Substitutions in an antibody Fv directed at a bacterial FMN reductase-like protein

An arginine on a strand of the target is the most distinctive residue of this site, since both chains of the starting antibody meet it with an aspartate. The target is a bacterial NADPH-dependent FMN reductase-like domain-containing protein, and the binder is an Fv with a heavy chain (HC) and a light chain (LC). All structures and binding outcomes described here are computed, not measured.

Target sequence: MGLLLFYFINLHGLNIKIINNIIMRSYNLKEKETYMKNILIISSSPRKTGNSQMLCEQFKAGAEFTGHKLNLIQLVEKKIGFCRACDVCMQNGGICILKDDMYEILEQFKKADVLVLATPVYFYGVSAQMKTFIDRTYPIWQNLGYKEVYYIISAGLGEDIINRSLGDLDGFVEHFQRYEIRGRIYATNVMEAGIVRSLPVLQEAYQMGKSV

Starting design: VH: QVQLQQSDAELVKPGASVKISCKASGYEFTDHYVHWVKQKPEQGLEWIGYIKQSSGRIKYNEKFKGKATLTADKSSSTAYMQLNSLTSEDSAVYFCKMQSPDYWGQGTTLTVSS VL: DIVMTQSQKFMSTSLGNRVSVTCKASQNFIGSMAWFQQKPGQSPKTLIYSLNYRDSGVPDRFTGSGSGTDFTLTINNVQSEDLAEYFCQQFDPLGITFGGGTKLEIK

The predicted pose of the binder on its target:
């Protein structure tokens, strides 16, 4: 199995360690032939250590292991005002008049190949932070490139309460002319902050990030 | 390779109905919008509506409400458009188009003639 | 409804030239722009989406631009295979409209 890997690796004296996994097919070589992606993770938990935020950290770690470029944004740490419905952005080429942290976030959003939308369920819907972010993307939605999309949703109760949050996210993403939803991670029955640390969904988030 | 295969050309009489099919292969279509577009000779393109089977969401161009009915069948990966009360104004080529990624069917020619 | 107008129904050019196909909306709109190419006897093909992004496999000599109500598809270094009709489209979740088309002829 590893003969082709031995040829490429031994030229630099690196990665002899990869030889140890002779059952490993051409997995790493195939993934290295894919281009590096810019990944934007929007974490909308109002708690800095909430379950959905922990899943974002694992997704990030997996994607970084694969070699992608990550920007993880915790909305709770940002100053983001509400959209005023003034429509000035429609008249000036997509620039919002509100001078807050959304400007830099929108620049990262435009550059992103992959968008990860992470929210806890609050009152059956997305967090207020997520909804505010969504509303504030209005200036640039007409000029967005292709996005691969992932959802991360945490809920204190069972899966039945996720549907409205899914509807909010789907409604947002469906305005993109080009997108593909590549994955969904649901952490249900997670009432306490940090409980996902001991659950299989933590590894699921890592593996999904690694698969990007 | 994704393909949208539309049903064969139809020659029908005024007042009849027709049902045009659009079968997707190589792709799961139920999570994608499927659009229908009319093209009359020398007159360009006209959007009829869309359907997304997984959500049940359907939208019609107001001009085609009552004329067109959009449905989809998950088990056969097929979208359908029924056109009712046909007149000569309905003679056209009809395309289905899957959105994101964009794939177009080959078109179905409908001729309404007495 | 938003009316998309392509004022030039026919355009004629020579190989290697640069041409611009224009499209004007009847009013500002929320949706985004797309451009389609249709060769004789064929289905339409998406060229540009979301104002200025080329669809997969589209040569970089095709570029989209514009803002507000005025939009342009530019074809640089025109090739013989560019003989086609070109349509603009506004993509709006509330409704989709196409321009009337512009036929490009190559001398």
């Amino acid at each position: 199995m590893g003969l082709l890997l031995f040829y490429f690796i031994n030229l630099h004296g690196l990665n002899i360690k990869i030889i140890n996994n002779i059952i490993m097919r051409s997995y790493n070589l195939k993934e290295k032939e894919t281009y590096m992606k810019n990944i934007l993770i929007i974490s909308s938990s109002p708690r800095k250590t909430g379950n959905s935020q922990m899943l974002c950290e694992q997704f990030k770690a997996g994607a970084e292991f694969t070699g992608h470029k990550l920007n993880l944004i915790q909305l709770v740490e940002k100053k983001i005002g509400f959209c005023r419905a003034c429509d000035v952005c429609m008249q000036n080429g997509g620039i919002c008049i509100l001078k807050d942290d959304m400007y830099e976030i929108l620049e990262q959003f435009k550059k992103a190949d992959v968008l990860v939308l992470a929210t806890p369920v609050y009152f059956y819907g997305v967090s207020a932070q997520m909804k505010t972010f969504i509303d504030r993307t209005y200036p640039i939605w007409q000029n967005l490139g292709y996005k691969e999309v992932y959802y991360i949703i945490s809920a204190g109760l069972g899966e039945d309460i996720i549907n409205r949050s899914l509807g909010d996210l789907d409604g947002f993403v469906e305005h993109f002319q080009r997108y593909e939803i590549r994955g969904r991670i649901y952490a249900t029955n997670v009432m306490e902050a940090g409980i996902v640390r001991s659950l299989p969904v933590l590894q699921e988030a890592y593996q999904m990030g690694k698969s990007v | 390779q994704v393909q949208l295969q539309q049903s064969d050309a139809e020659l029908v009489k005024p007042g009849a109905s027709v049902k045009i099919s659009c079968k997707a292969s190589g792709y799961e279509f139920t999570d994608h919008y499927v659009h229908w577009v009319k093209q009359k000779p020398e007159q360009g393109l006209e959007w009829i509506g869309y359907i997304k089977q997984s959500s049940g969401r359907i939208k019609y161009n107001e001009k085609f409400k009552g004329k067109a009915t959009l449905t989809a069948d998950k088990s056969s990966s097929t979208a359908y458009m029924q056109l009712n009360s046909l007149t000569s104004e309905d003679s056209a080529v009809y395309f289905c188009k899957m959105q994101s990624p964009d794939y177009w069917g080959q078109g179905t020619t409908l001729t309404v003639s007495s | 409804d938003i009316v998309m107008t392509q004022s030039q129904k026919f355009m004629s050019t020579s190989l290697g030239n640069r041409v611009s196909v224009t499209c004007k909306a009847s009013q500002n709109f929320i949706g985004s722009m797309a451009w389609f190419q249709q060769k004789p006897g064929q289905s339409p093909k998406t060229l540009i989406y979301s104002l200025n992004y080329r669809d997969s496999g589209v040569p970089d000599r095709f570029t989209g631009s514009g803002s507000g109500t005025d939009f342009t598809l530019t074809i640089n270094n025109v090739q013989s295979e560019d003989l086609a009709e070109y349509f603009c489209q506004q993509f709006d979740p509330l409704g989709i409209t196409f321009g009337g088309g512009t036929k490009l002829e190559i001398k």

Numbering runs sequentially along each chain, not by an antibody scheme, and residues without an HC or LC prefix belong to the target. Initially, the HC meets helical Glu174 and strand residues Arg178 and Tyr179, while the LC covers the loop from Trp141 to Tyr146 and reaches His175, Gln177 and Arg178. Each mutant is compared with the baseline, the best design so far.

(1) Should the binder carry HC His32→Tyr and HC Ser100→Gly, its predicted affinity rises. In CDR-H1, the histidine has no stable partner, whereas the tyrosine rests against Tyr179 and Glu180 and hydrogen-bonds to the Ile181 backbone. In CDR-H3, the serine's side-chain contacts give way to hydrogen bonds from the glycine backbone to Arg178 and the Tyr179 backbone, perhaps because glycine can approach the strand more closely. The contributions are not separated here, and both substitutions enter the baseline.

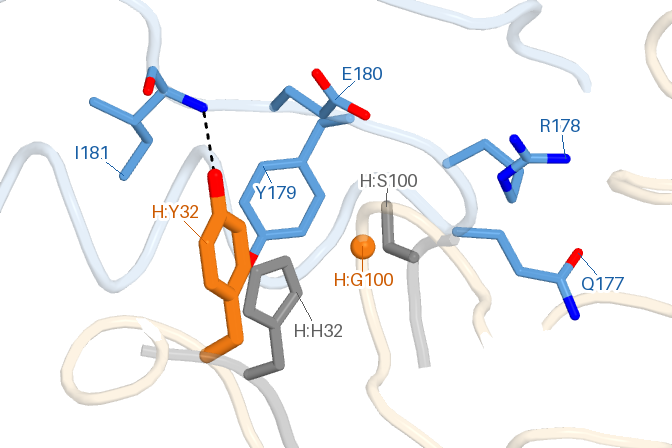
HC Ser100→Gly and HC His32→Tyr beside target residues Gln177 to Ile181, with old side chains gray, new ones orange and the target's residues blue. Throughout, dashed lines are the polar contacts of just the one model drawn; only those that persist from model to model count as bonds in the text.

(2) Upon HC Pro101→Leu and LC Asp55→Phe, the complex is predicted to form about as readily. The CDR-H3 leucine touches Glu180 as the proline does. In CDR-L2, phenylalanine exchanges a salt bridge to Arg178 for packing against it, while HC Asp102 stops packing there. The salt bridge thus appears replaceable in this setting, and the baseline stands.

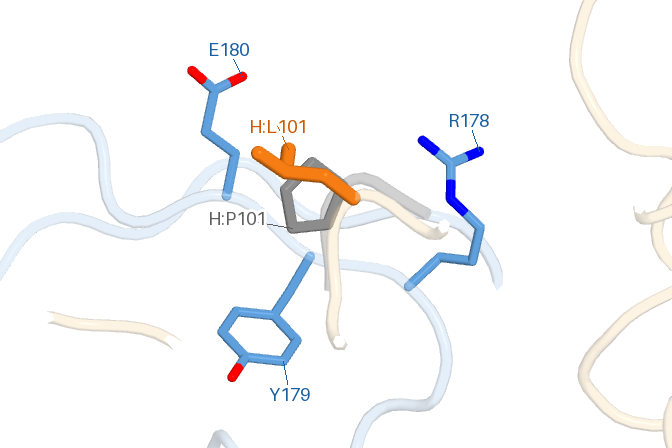
HC Pro101→Leu beside target Arg178, Tyr179 and Glu180.

(3) Following HC Pro101→Val, modelled binding is essentially unaltered. Valine keeps the contact with Glu180, and its backbone hydrogen-bonds to Arg178. The added bond brings no evident benefit, and the substitution is not retained.

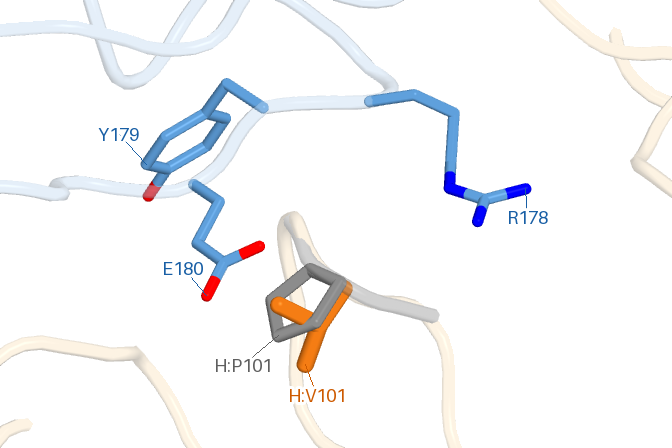
HC Pro101→Val with target Arg178 to Glu180.

(4) The mutant with HC Asp31→Tyr and HC Gly100→Asp, set against the baseline, is predicted to be far worse. The CDR-H1 tyrosine lies against Arg184 but forfeits the salt bridge to it. The new aspartate contacts Arg178 and Tyr179 and bonds to the strand backbone through its side chain, replacing the glycine's main-chain bonds. Either loss could be responsible, and neither substitution is kept.

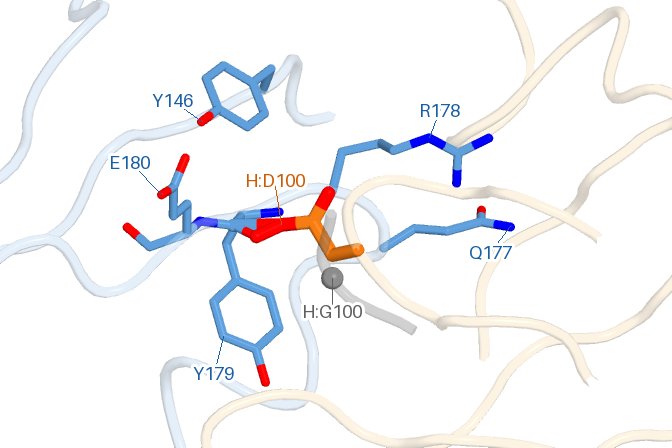
HC Gly100→Asp with target Tyr146 and Gln177 to Glu180.

(5) Against the target, the form with HC Pro101→Ser and LC Ile30→Gln is predicted to perform better than the baseline. Serine trades the Glu180 contact for a backbone hydrogen bond to Arg178. In CDR-L1, isoleucine lies against Trp141, whereas the polar glutamine hydrogen-bonds to Tyr138. Arg178 also gains a bond from LC Thr46, loses contacts with HC Gly100 and HC Asp102, and comes near the like charge of HC Lys97. Both substitutions are carried forward, although neither can be credited alone.

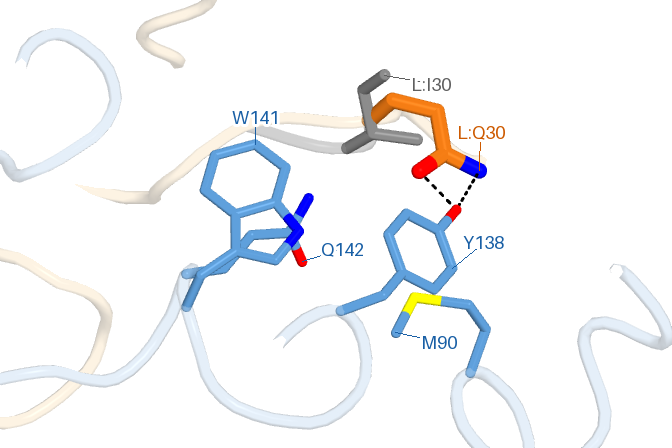
LC Ile30→Gln among target Met90, Tyr138, Trp141 and Gln142.

(6) Should the binder carry HC Tyr32→His and LC Phe91→Trp, its affinity is expected to fall. Histidine only grazes Tyr179 and lacks the tyrosine's bond to the Ile181 backbone. The CDR-L3 tryptophan keeps the Gln177 contact and extends to His175. The lost contacts suggest that the cost lies in the HC, and the pair is discarded.

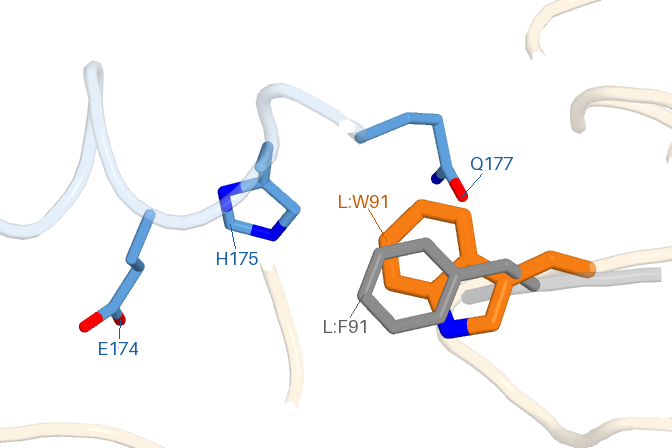
LC Phe91→Trp near target Glu174, His175 and Gln177.

(7) Upon HC Gln99→Tyr and LC Pro93→Leu, the complex is predicted to form less readily. The CDR-H3 glutamine hydrogen-bonds to the Glu174 backbone, whereas tyrosine merely brushes Glu174 to Gln177. The CDR-L3 leucine meets His175 as proline does. Loss of the amide's hydrogen bond is a plausible cause, and the baseline is unchanged.

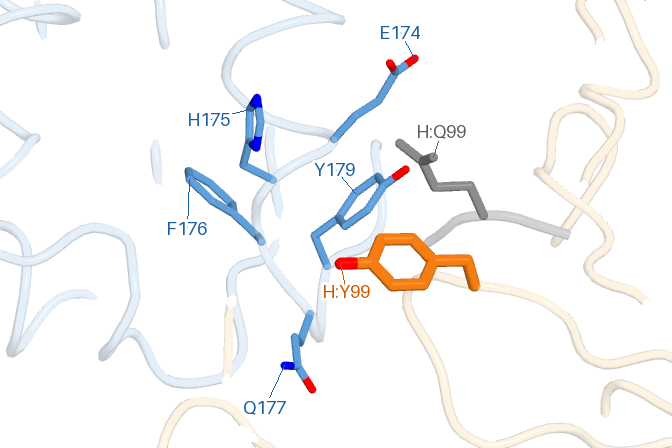
HC Gln99→Tyr with target Glu174 to Gln177 and Tyr179.

(8) Following HC Tyr32→His alone, computed binding is reduced. Packing against Tyr179 again dwindles and the Ile181 bond disappears, and a new contact between LC Pro93 and Trp141 does not compensate. This mutant isolates the value of the tyrosine, which stays. Its longer side chain probably spans a gap that histidine cannot.

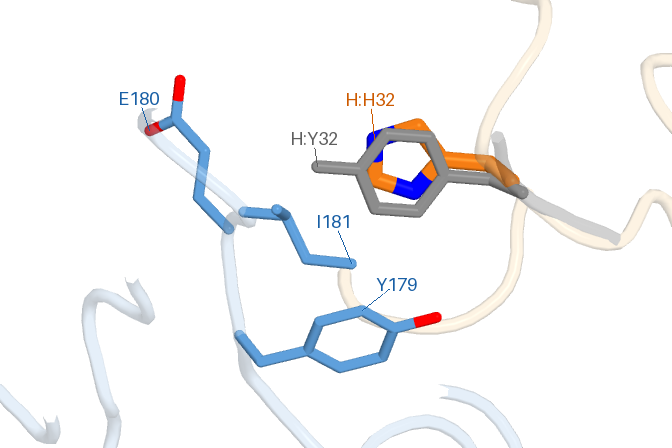
HC Tyr32→His beside target Tyr179, Glu180 and Ile181.

(9) For LC Phe91→Trp alone versus the baseline, the prediction is roughly equivalent binding. The larger ring touches His175 as well as Gln177, without evident advantage, so phenylalanine remains. This supports attributing the decline of the sixth mutant to its histidine.

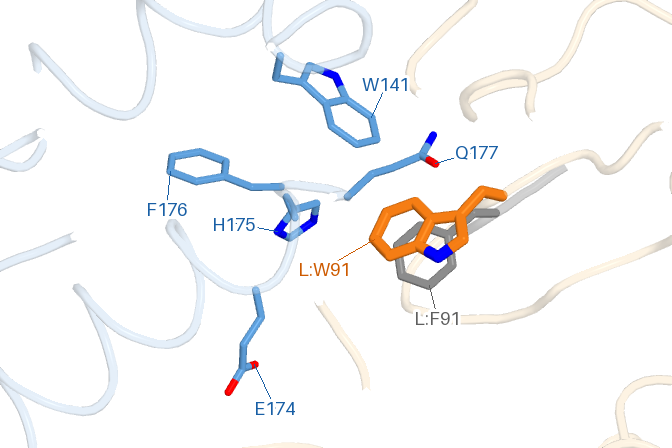
LC Phe91→Trp with target Trp141 and Glu174 to Gln177.

(10) Against the target, the form with LC Tyr49→Trp and LC Ser50→Thr is predicted to perform far worse than the baseline. At the framework position, tryptophan still lies against Gly145, Gln177 and Arg178, but touches Tyr146 without bonding to its backbone. The CDR-L2 threonine contacts Asn143 and Leu144 without the serine's hydrogen bonds, and LC Asn52 loses its bond to Asn143. Despite new bonds from LC Met33 and LC Tyr53, the bulkier pair seems to fit this loop poorly and is dropped.

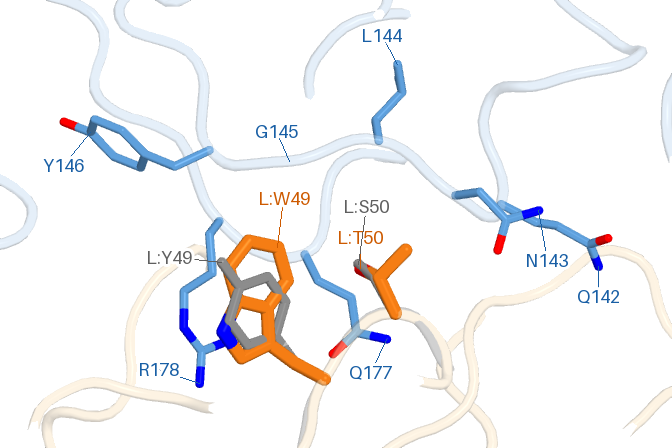
LC Tyr49→Trp and LC Ser50→Thr, with the old binder overlaid on the new pose, beside target Gln142 to Tyr146, Gln177 and Arg178.

(11) Should the binder carry LC Asp55→Glu, its predicted affinity holds about steady. The longer acidic side chain preserves the salt bridge to Arg178, suggesting some latitude in reach. The baseline keeps aspartate.

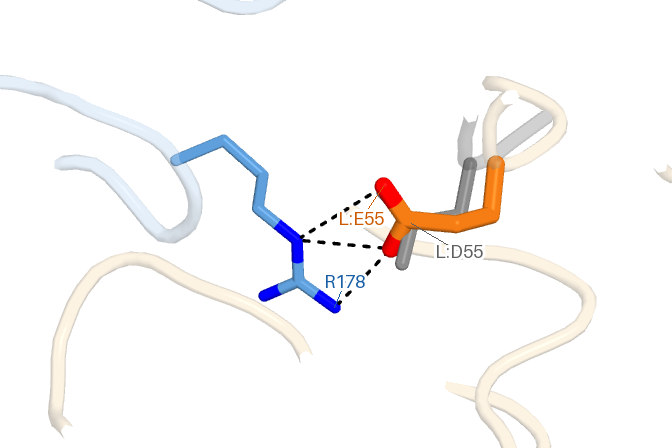
LC Asp55→Glu beside target Arg178.

(12) Upon HC Tyr33→Leu, the complex is predicted to form more readily. Both side chains rest against Glu174, and the new contacts arise nearby: HC Asp31 and HC Tyr32 settle against Ile181, and HC Gln99 against Tyr179. The smaller residue may let CDR-H1 and CDR-H3 sit closer to the strand. Leucine joins the baseline.

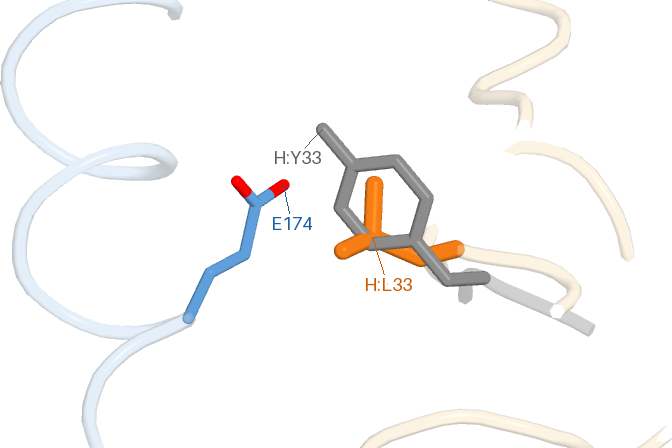
HC Tyr33→Leu beside target Glu174.

(13) Following HC Leu33→Val and HC Gly100→Phe, modelled binding is greatly reduced. The shorter valine scarcely reaches Glu174. Phenylalanine contacts Glu174 and Tyr179, but the main-chain bond to Tyr179 is gone, as are the HC Ser101 bond to Arg178 and the recently gained packing of HC Asp31 and HC Gln99. The ring may wedge the HC away from the strand, though valine could share the blame. Neither is kept.

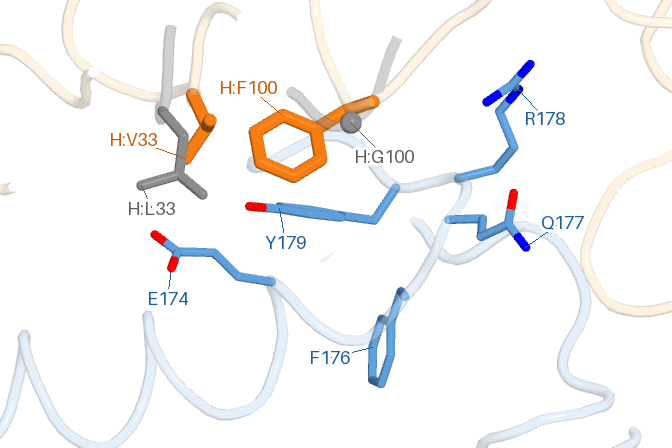
HC Gly100→Phe and HC Leu33→Val with target Glu174 and Phe176 to Tyr179.

(14) The mutant with HC Tyr32→Gly and LC Tyr49→Arg, compared with the baseline, is computed to be far worse. Glycine gives up the tyrosine's hold on Tyr179 and Ile181. Arginine bonds to the Gln177 backbone but abandons Gly145 and Tyr146, and places a positive charge beside Arg178. Both chains lose contacts, so both substitutions may contribute, and the baseline stands.

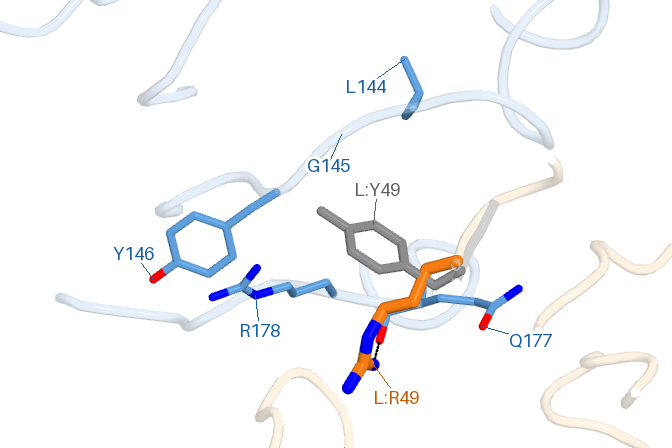
LC Tyr49→Arg with target Leu144 to Tyr146, Gln177 and Arg178.

(15) Against the target, the form with HC Tyr32→Phe and HC Gly100→Arg is predicted to perform far worse than the baseline. Phenylalanine lacks the hydroxyl for the Ile181 bond and makes no lasting contact. Arginine forms a salt bridge with Glu180, but the main-chain bond to Tyr179 and the HC Ser101 bond to Arg178 are lost. The charge pair apparently cannot replace a close fit along the strand, and both substitutions are rejected.

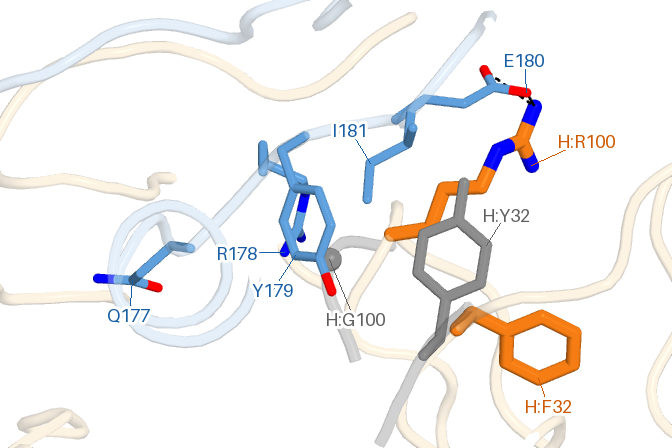
HC Gly100→Arg and HC Tyr32→Phe beside target Gln177 to Ile181.

The best design overall is the twelfth mutant, which carries HC His32→Tyr, HC Tyr33→Leu, HC Ser100→Gly, HC Pro101→Ser and LC Ile30→Gln. It is predicted to bind far better than the starting design, and its interface is modelled with confidence.

Final design: VH: QVQLQQSDAELVKPGASVKISCKASGYEFTDYLVHWVKQKPEQGLEWIGYIKQSSGRIKYNEKFKGKATLTADKSSSTAYMQLNSLTSEDSAVYFCKMQGSDYWGQGTTLTVSS VL: DIVMTQSQKFMSTSLGNRVSVTCKASQNFQGSMAWFQQKPGQSPKTLIYSLNYRDSGVPDRFTGSGSGTDFTLTINNVQSEDLAEYFCQQFDPLGITFGGGTKLEIK

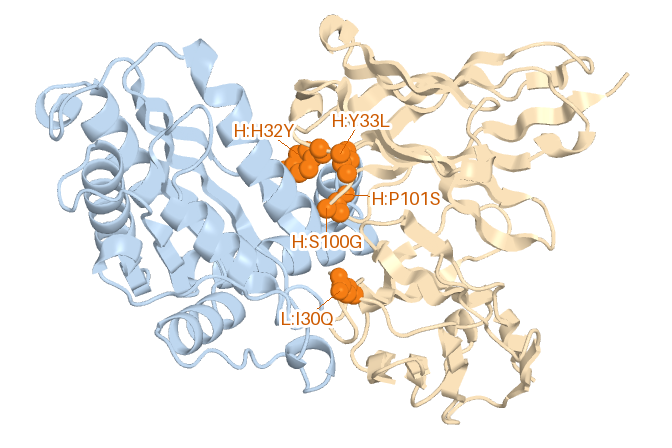
The whole final complex, with the target pale blue, the binder pale orange and side chains that differ from the start as orange spheres.

The predictions favor a binder that fits closely against the target's backbone. Along the strand from Arg178 to Ile181, this means tyrosine at HC 32 and, apparently, glycine at HC 100. At Glu174, they favor leucine over tyrosine at HC 33 and probably a hydrogen-bonding glutamine at HC 99. On the target's loop, LC Tyr49 and LC Ser50 supply backbone-directed bonds, while LC Gln30 reaches Tyr138 and Met90. Complementary charges complete the interface, with HC Asp31 at Arg184, HC Lys52 and HC Arg57 at Glu174, and LC Asp55 at Arg178.

HC 101, LC 55 and LC 91 tolerate the alternatives tried. The predictions argue against shortening HC Tyr32, adding bulk at HC 100, or trading the hydrogen bonds of LC Tyr49 and LC Ser50 for packing, although the last two cautions rest on paired substitutions only.